# Single edits to a nanobody against a bacterial MBL fold metallo-hydrolase

Target, a bacterial MBL fold metallo-hydrolase: MLIECLPTGMFDSNCYIVYNNNEGIIIDAGVSTEEVMKVLDEKKIKIKYIVLTHVHIDHICHVDELREKTGAEVLVHENDSKKLLDPGLNGSGLYGQRMSFKAADRVLKDGDEISAGGINFEIIHTPGHSSGCICIKAENRLFTGDTLFKMARGRTDLGDGDEEEILFSIRNKLMTLDEKTIVYPGHGPATTIGAEKAYH

Starting nanobody, numbered sequentially along the chain: QVQLVESGGGLVQSGDSLRLSCTASGRLPPDYSMGWYRQAPGKRRELVADITPLGYTIYADSVKGRFTISRDNTKDTVYLQMNSLKPEDTAVYYCNAGYLFAPPEYWGKGTQVTVSS

Predicted complex (target, then binder):
Amino acid sequence: MLIECLPTGMFDSNCYIVYNNNEGIIIDAGVSTEEVMKVLDEKKIKIKYIVLTHVHIDHICHVDELREKTGAEVLVHENDSKKLLDPGLNGSGLYGQRMSFKAADRVLKDGDEISAGGINFEIIHTPGHSSGCICIKAENRLFTGDTLFKMARGRTDLGDGDEEEILFSIRNKLMTLDEKTIVYPGHGPATTIGAEKAYH
Amino acid sequence: QVQLVESGGGLVQSGDSLRLSCTASGRLPPDYSMGWYRQAPGKRRELVADITPLGYTIYADSVKGRFTISRDNTKDTVYLQMNSLKPEDTAVYYCNAGYLFAPPEYWGKGTQVTVSS
Repeated sequence: MLIECLPTGMFDSNCYIVYNNNEGIIIDAGVSTEEVMKVLDEKKIKIKYIVLTHVHIDHICHVDELREKTGAEVLVHENDSKKLLDPGLNGSGLYGQRMSFKAADRVLKDGDEISAGGINFEIIHTPGHSSGCICIKAENRLFTGDTLFKMARGRTDLGDGDEEEILFSIRNKLMTLDEKTIVYPGHGPATTIGAEKAYH
Repeated sequence: QVQLVESGGGLVQSGDSLRLSCTASGRLPPDYSMGWYRQAPGKRRELVADITPLGYTIYADSVKGRFTISRDNTKDTVYLQMNSLKPEDTAVYYCNAGYLFAPPEYWGKGTQVTVSS
């Protein structure tokens, strides 16, 4: 399993390309389509899915163009799916941009599994930063979006965020994972469950 | 390197008002939000208020209707007007700056607010 991190998204969001055997997924769509396509072309990767960890503008702002250029299906948790169309719910209205995006091709639920390039990806519903936040687990890797950062967690005071939910998600769903699990957050540098367990 | 400098803290009586300000010592990115968190002894740091460059405001439930955040983008300065202060508002108040959806990039050193009954 190979991982490309593009840390150059809107608001310095991270986009991850996770692949094997020239087929993979994209996690979040905040990085310019030009930069993403350059990596895909150079490494000859075909994208099966674009998986959105949640629906805030900095993680979705390029999703429609990226879907068109890759032919991939866009996947998002059912609780965030309608937010794509609503600038007030996707956060674009907070910056006066008022953007609307096409609906997801499929919705996800807790415990769902998807596959690309022979890699199995497990969906973990981790509400709190938003009601539809997910983490994605593959082997010993965990893509946490804006639920868990290095030495931080997502804010819960926007939209349908909830502090009790994010604390439950982190403590009961993430901190119980193997301590050597590598965490790839939606912003900032990688960490491990073991390192974060001592902090959270 | 940007530093955030808070001012306006102090000791006041219950029901009084206080105005905090925070100025960046350098230029902030134009799309950074600015805000205030507070931390009482033995408690976690909690959001008080946040404001985007376009003036959209977010408040903790505990301060809605009593506190008002504002900013002067030309000075990279954020203000917190605190009215009808209560003893439970006693805390160190920290200014912050960063993208709204990301962890704050900058934190101030804090200013003490103490509300006596």

All structures and outcomes below are computational predictions, and none comes from a laboratory measurement.

## Step 1: P29N

Binder P29, in CDR1, has no consistent contact with the target. The edit to asparagine is predicted to improve binding, and this design replaces the starting one as the reference, the best design so far. N29 also lacks a consistent contact, but binder T52 gains a hydrogen bond to the backbone of target L94. Removing proline's backbone restraint may act indirectly, by letting the loops settle differently.

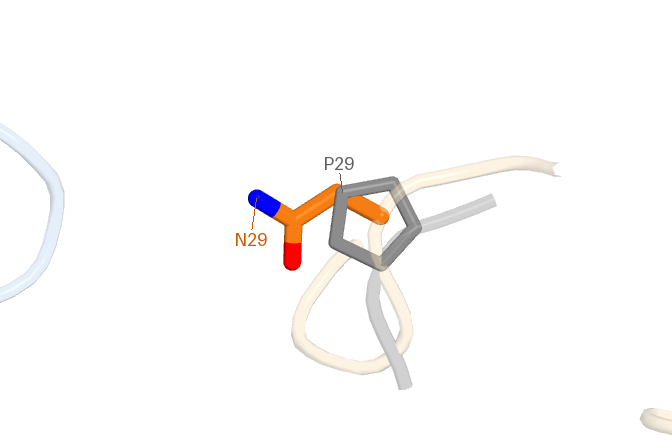
P29N, with no target residue near enough to draw; close-ups show the old side chain in gray, the new in orange and target residues in blue. In every panel, a dashed line is a polar contact in that particular model; only those that persist from model to model count as bonds in the text.

## Step 2: L100A

In CDR3, L100 rests against target L94, Y95 and L158, and its backbone hydrogen-bonds to Y95 and R155. With alanine, computed binding goes down. The nanobody adopts a different pose, in which A100 only grazes target F11, F149 and H187. A methyl group is probably too small to anchor the loop.

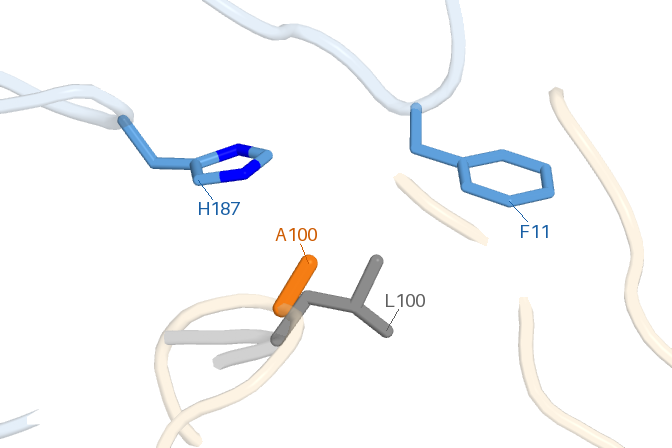
L100A, with the old binder superimposed on the new pose, beside target F11 and H187.

## Step 3: F101N

The ring of CDR3 residue F101 contacts target F11, H56, D58 and L158. Predicted affinity decreases with asparagine. N101 hydrogen-bonds to D58, while binder L100 gains packing against target R155 but loses its L94 contact and its bond to Y95. The new polar interaction apparently cannot replace the ring's broad packing.

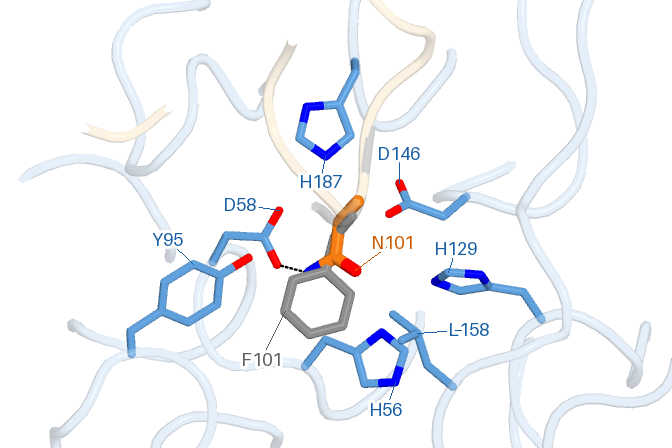
F101N among target H56, D58, Y95, H129, D146, L158 and H187.

## Step 4: Y99N

Y99, also in CDR3, lies against target F11 and D12. Asparagine here is predicted to impair binding severely. The complex cannot be modelled reliably, so the new contacts are unknown, but the loss suggests that tyrosine serves as an anchor.

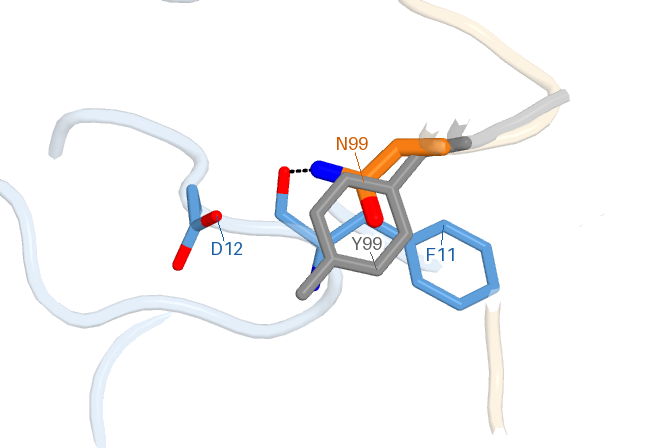
Y99N beside target F11 and D12.

## Step 5: A102L

CDR3 residue A102 touches target H187. Computed binding goes up with leucine, and the edit enters the reference. L102 reaches target F149 as well as H187, and binder Y99 gains a hydrogen bond to target D12. The added nonpolar packing plausibly helps outweigh the losses: the hydrogen bonds from binder T52 and L100 to target L94 and Y95, respectively, and binder F101's contact with target D58.

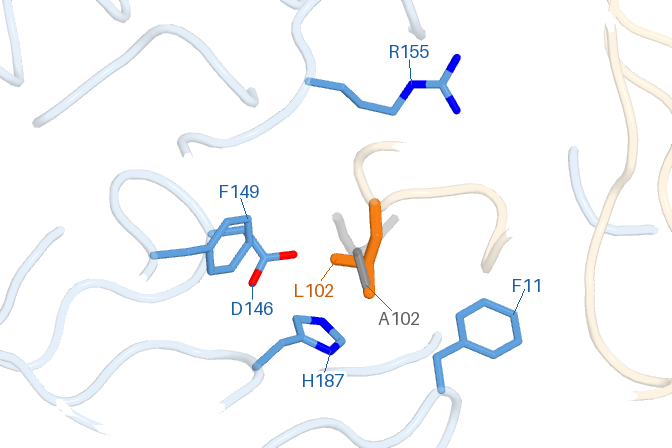
A102L with target F11, D146, F149, R155 and H187.

## Step 6: Y99N

Binder Y99 now hydrogen-bonds to target D12 while packing against it and F11. When asparagine is tried in this reference, predicted affinity decreases sharply. N99 retains only the F11 contact, probably being too short to span both partners.

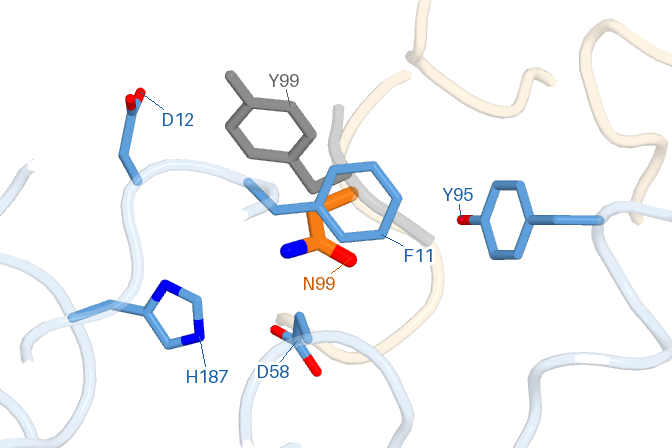
Y99N with target F11, D12, D58, Y95 and H187.

## Step 7: Y99D

Aspartate replaces the same binder tyrosine, which contacts target F11 and D12. Computed binding drops steeply, and no dependable pose emerges. Loss of the ring is a likely cause, perhaps compounded by charge repulsion from D12.

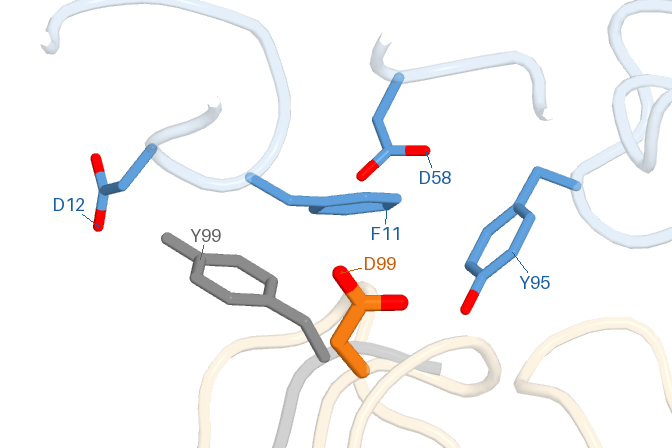
Y99D with target F11, D12, D58 and Y95.

## Step 8: L54V

In the reference, CDR2 residue L54 touches target G96. Valine leaves predicted affinity essentially unchanged and is not kept. V54 meets target Y95, which binder Y56 no longer touches, and binder T52 gains packing and a backbone hydrogen bond at target L94. These shifts may offset one another.

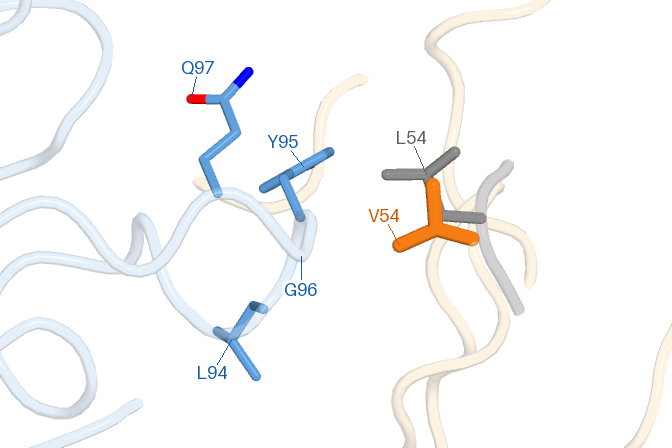
L54V beside target L94, Y95, G96 and Q97.

## Step 9: L100H

Binder L100 sits against target L94, Y95 and L158, with its backbone bonded to R155. Histidine is predicted to impair binding. H100 keeps all of these contacts except Y95, while binder Y56 loses target Y95 and binder F101 loses target F11. A polar ring seems less suited than leucine to this largely hydrophobic patch.

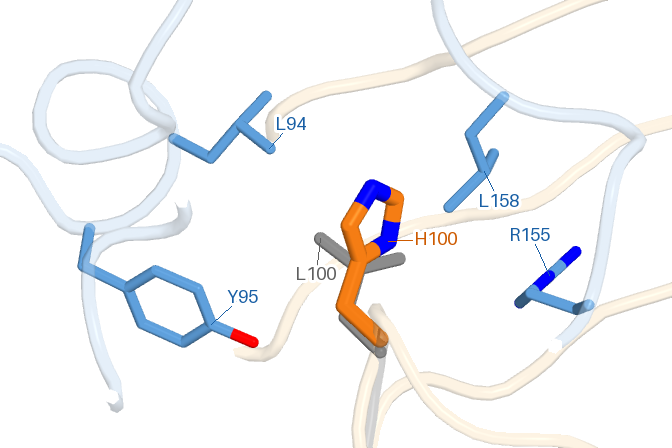
L100H with target L94, Y95, R155 and L158.

## Step 10: L102F

Binder L102 contacts target F149 and H187. With phenylalanine, predicted affinity decreases greatly. F102 touches the same residues, so the contacts do not explain the result, although the larger, rigid ring may fit poorly.

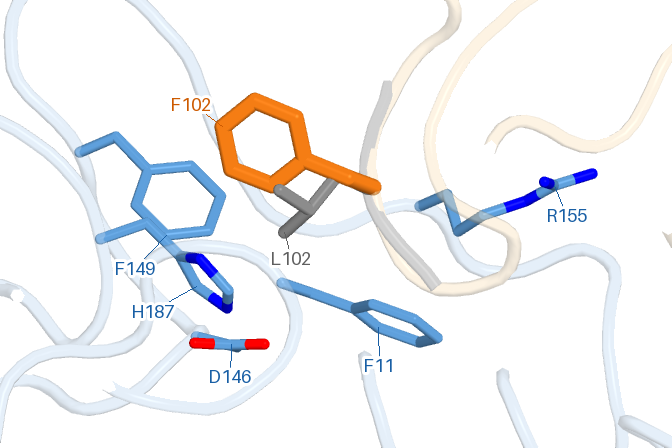
L102F with target F11, D146, F149, R155 and H187.

## Step 11: L100Y

Tyrosine replaces binder L100, which packs against target L94, Y95 and L158. Computed binding goes down. Y100 preserves those contacts and the backbone bond to target R155, but binder I58 loses target L158. The extra bulk may disturb neighboring packing.

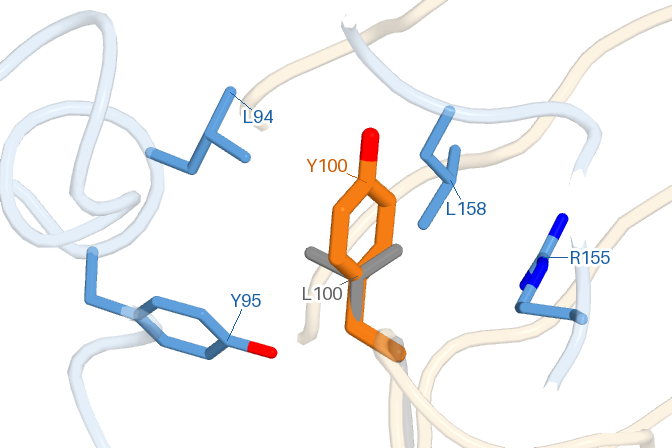
L100Y beside target L94, Y95, R155 and L158.

## Step 12: D50S

D50, in CDR2, forms a salt bridge with target R155. Computed binding holds about level with serine, so the reference keeps aspartate. S50 has no persistent target contact. Binder T52 gains a hydrogen bond to the target L94 backbone, while binder Y56 and F101 lose target Y95 and F11, respectively. The salt bridge appears to add little, perhaps because pairing charges also strips them of water.

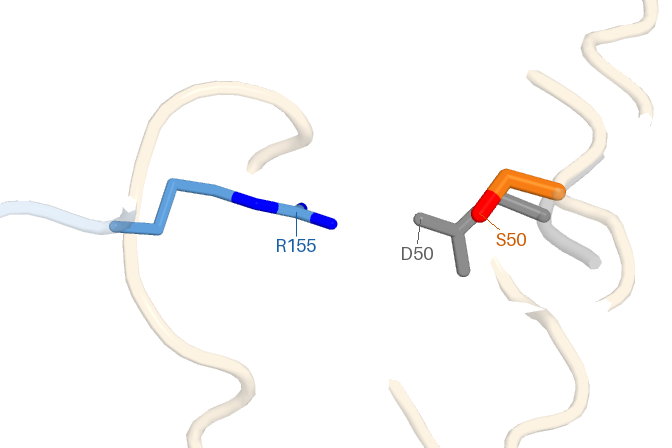
D50S beside target R155.

## Step 13: T52I

CDR2 residue T52 packs against target Y95 and hydrogen-bonds to its backbone. Isoleucine lowers predicted affinity. I52 touches target L94 and Y95 but has no hydroxyl to form that bond. Binder Y56, L100 and F101 also lose target Y95, L94 and F11, respectively, suggesting that the small, polar threonine helps seat the loops.

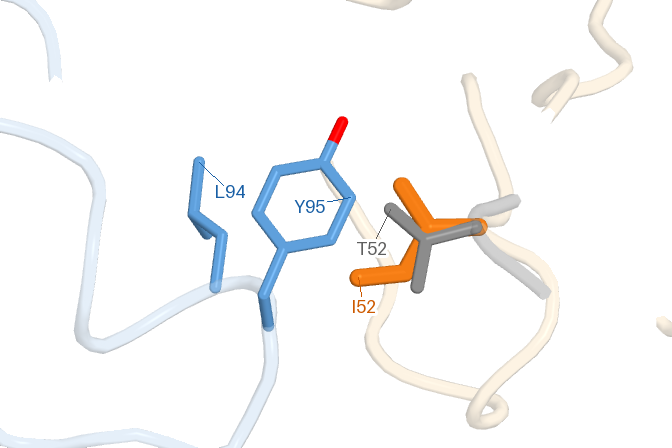
T52I with target L94 and Y95.

## Step 14: Y56F

Y56, in CDR2, lies against target Y95 and G96. Phenylalanine makes no appreciable difference to computed binding and is not carried forward. F56 keeps both contacts, so the hydroxyl appears dispensable.

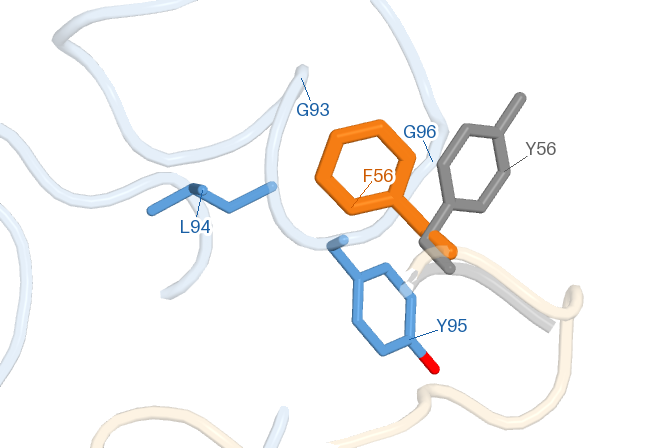
Y56F beside target G93, L94, Y95 and G96.

## Step 15: Y56G

This edit removes the binder Y56 side chain that touches target Y95 and G96. Predicted affinity increases, and the design becomes the reference. G56 only brushes target L94, Y95 and G96, and binder framework residue R44 loses its salt bridge with target E163. The contacts do not account for the gain; glycine may relieve crowding or ease the CDR2 turn.

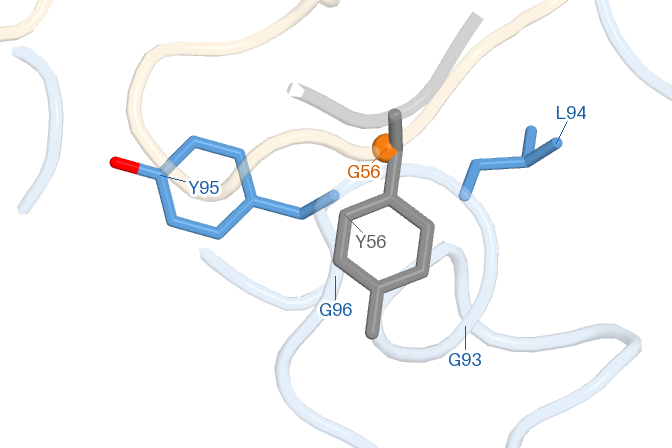
Y56G with target G93, L94, Y95 and G96.

## Step 16: L100I

Binder L100 still contacts target L94, Y95 and L158, with a backbone bond to R155. With isoleucine, predicted affinity stays about the same, and the reference is retained. I100 keeps the bond but packs against target F11 instead, while binder D50 regains its salt bridge with target R155. An aliphatic side chain of leucine's size seems acceptable even with different partners.

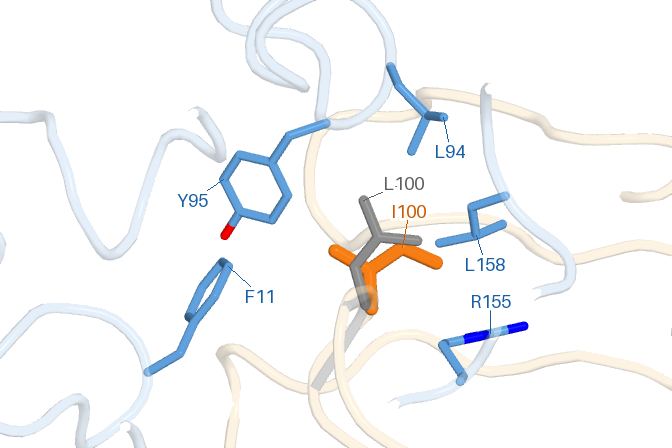
L100I with target F11, L94, Y95, R155 and L158.

## Step 17: Y99Q

Binder Y99 packs against target F11 and D12 and hydrogen-bonds to the latter. Glutamine is predicted to impair binding and is not kept. Q99 touches only F11, suggesting that even a longer amide cannot replace tyrosine's ring and hydroxyl.

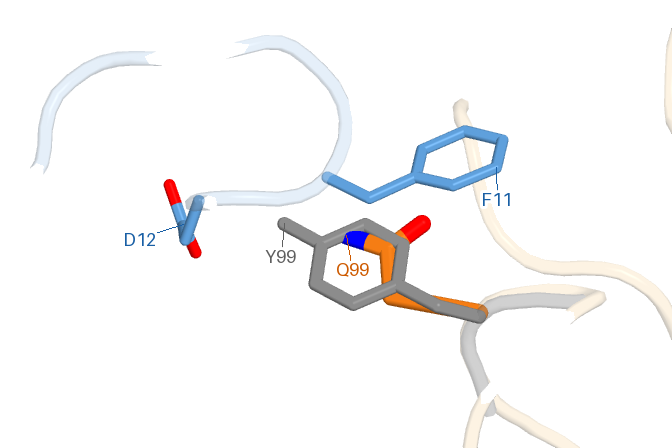
Y99Q beside target F11 and D12.

## Final design: P29N, Y56G and A102L

The best design comes from step 15. Its computed binding is far above that of the start, and its interface is predicted with confidence.

Final sequence: QVQLVESGGGLVQSGDSLRLSCTASGRLNPDYSMGWYRQAPGKRRELVADITPLGGTIYADSVKGRFTISRDNTKDTVYLQMNSLKPEDTAVYYCNAGYLFLPPEYWGKGTQVTVSS

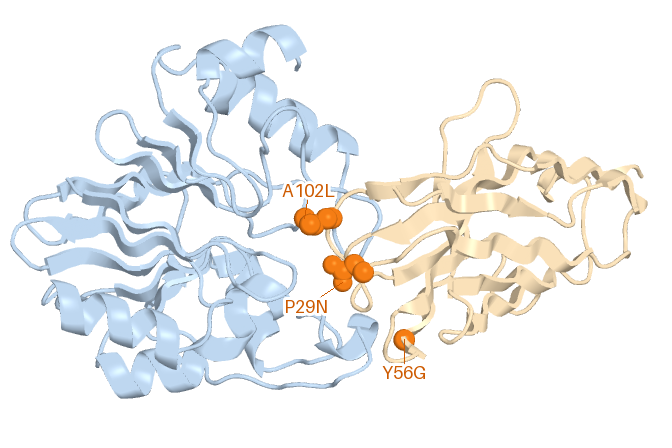
The final complex, with the target in pale blue, the binder in pale orange and side chains that differ from the start as orange spheres.

The predictions favor an interface carried by binder CDR3 positions 99 to 102. Tyrosine at 99 spans target F11 and D12. Position 100 suits leucine, against target L94, Y95 and L158, or the similarly sized isoleucine, with the backbone bonded to target R155. Phenylalanine at 101 covers target F11, H56, G91 and L158, and leucine at 102 meets target F149 and H187.

In CDR2, the predictions prefer threonine at 52, bonded to the target Y95 backbone, and glycine at 56, while tolerating serine at 50 and valine at 54. In CDR1, asparagine is favored over proline at 29. Binder I58 packs against target L94 and L158, and framework Y37 hydrogen-bonds to target R155 and D157, though no edit tests either. The predictions disfavor amide or acidic side chains at 99, alanine or rings at 100, asparagine at 101, phenylalanine at 102 and isoleucine at 52.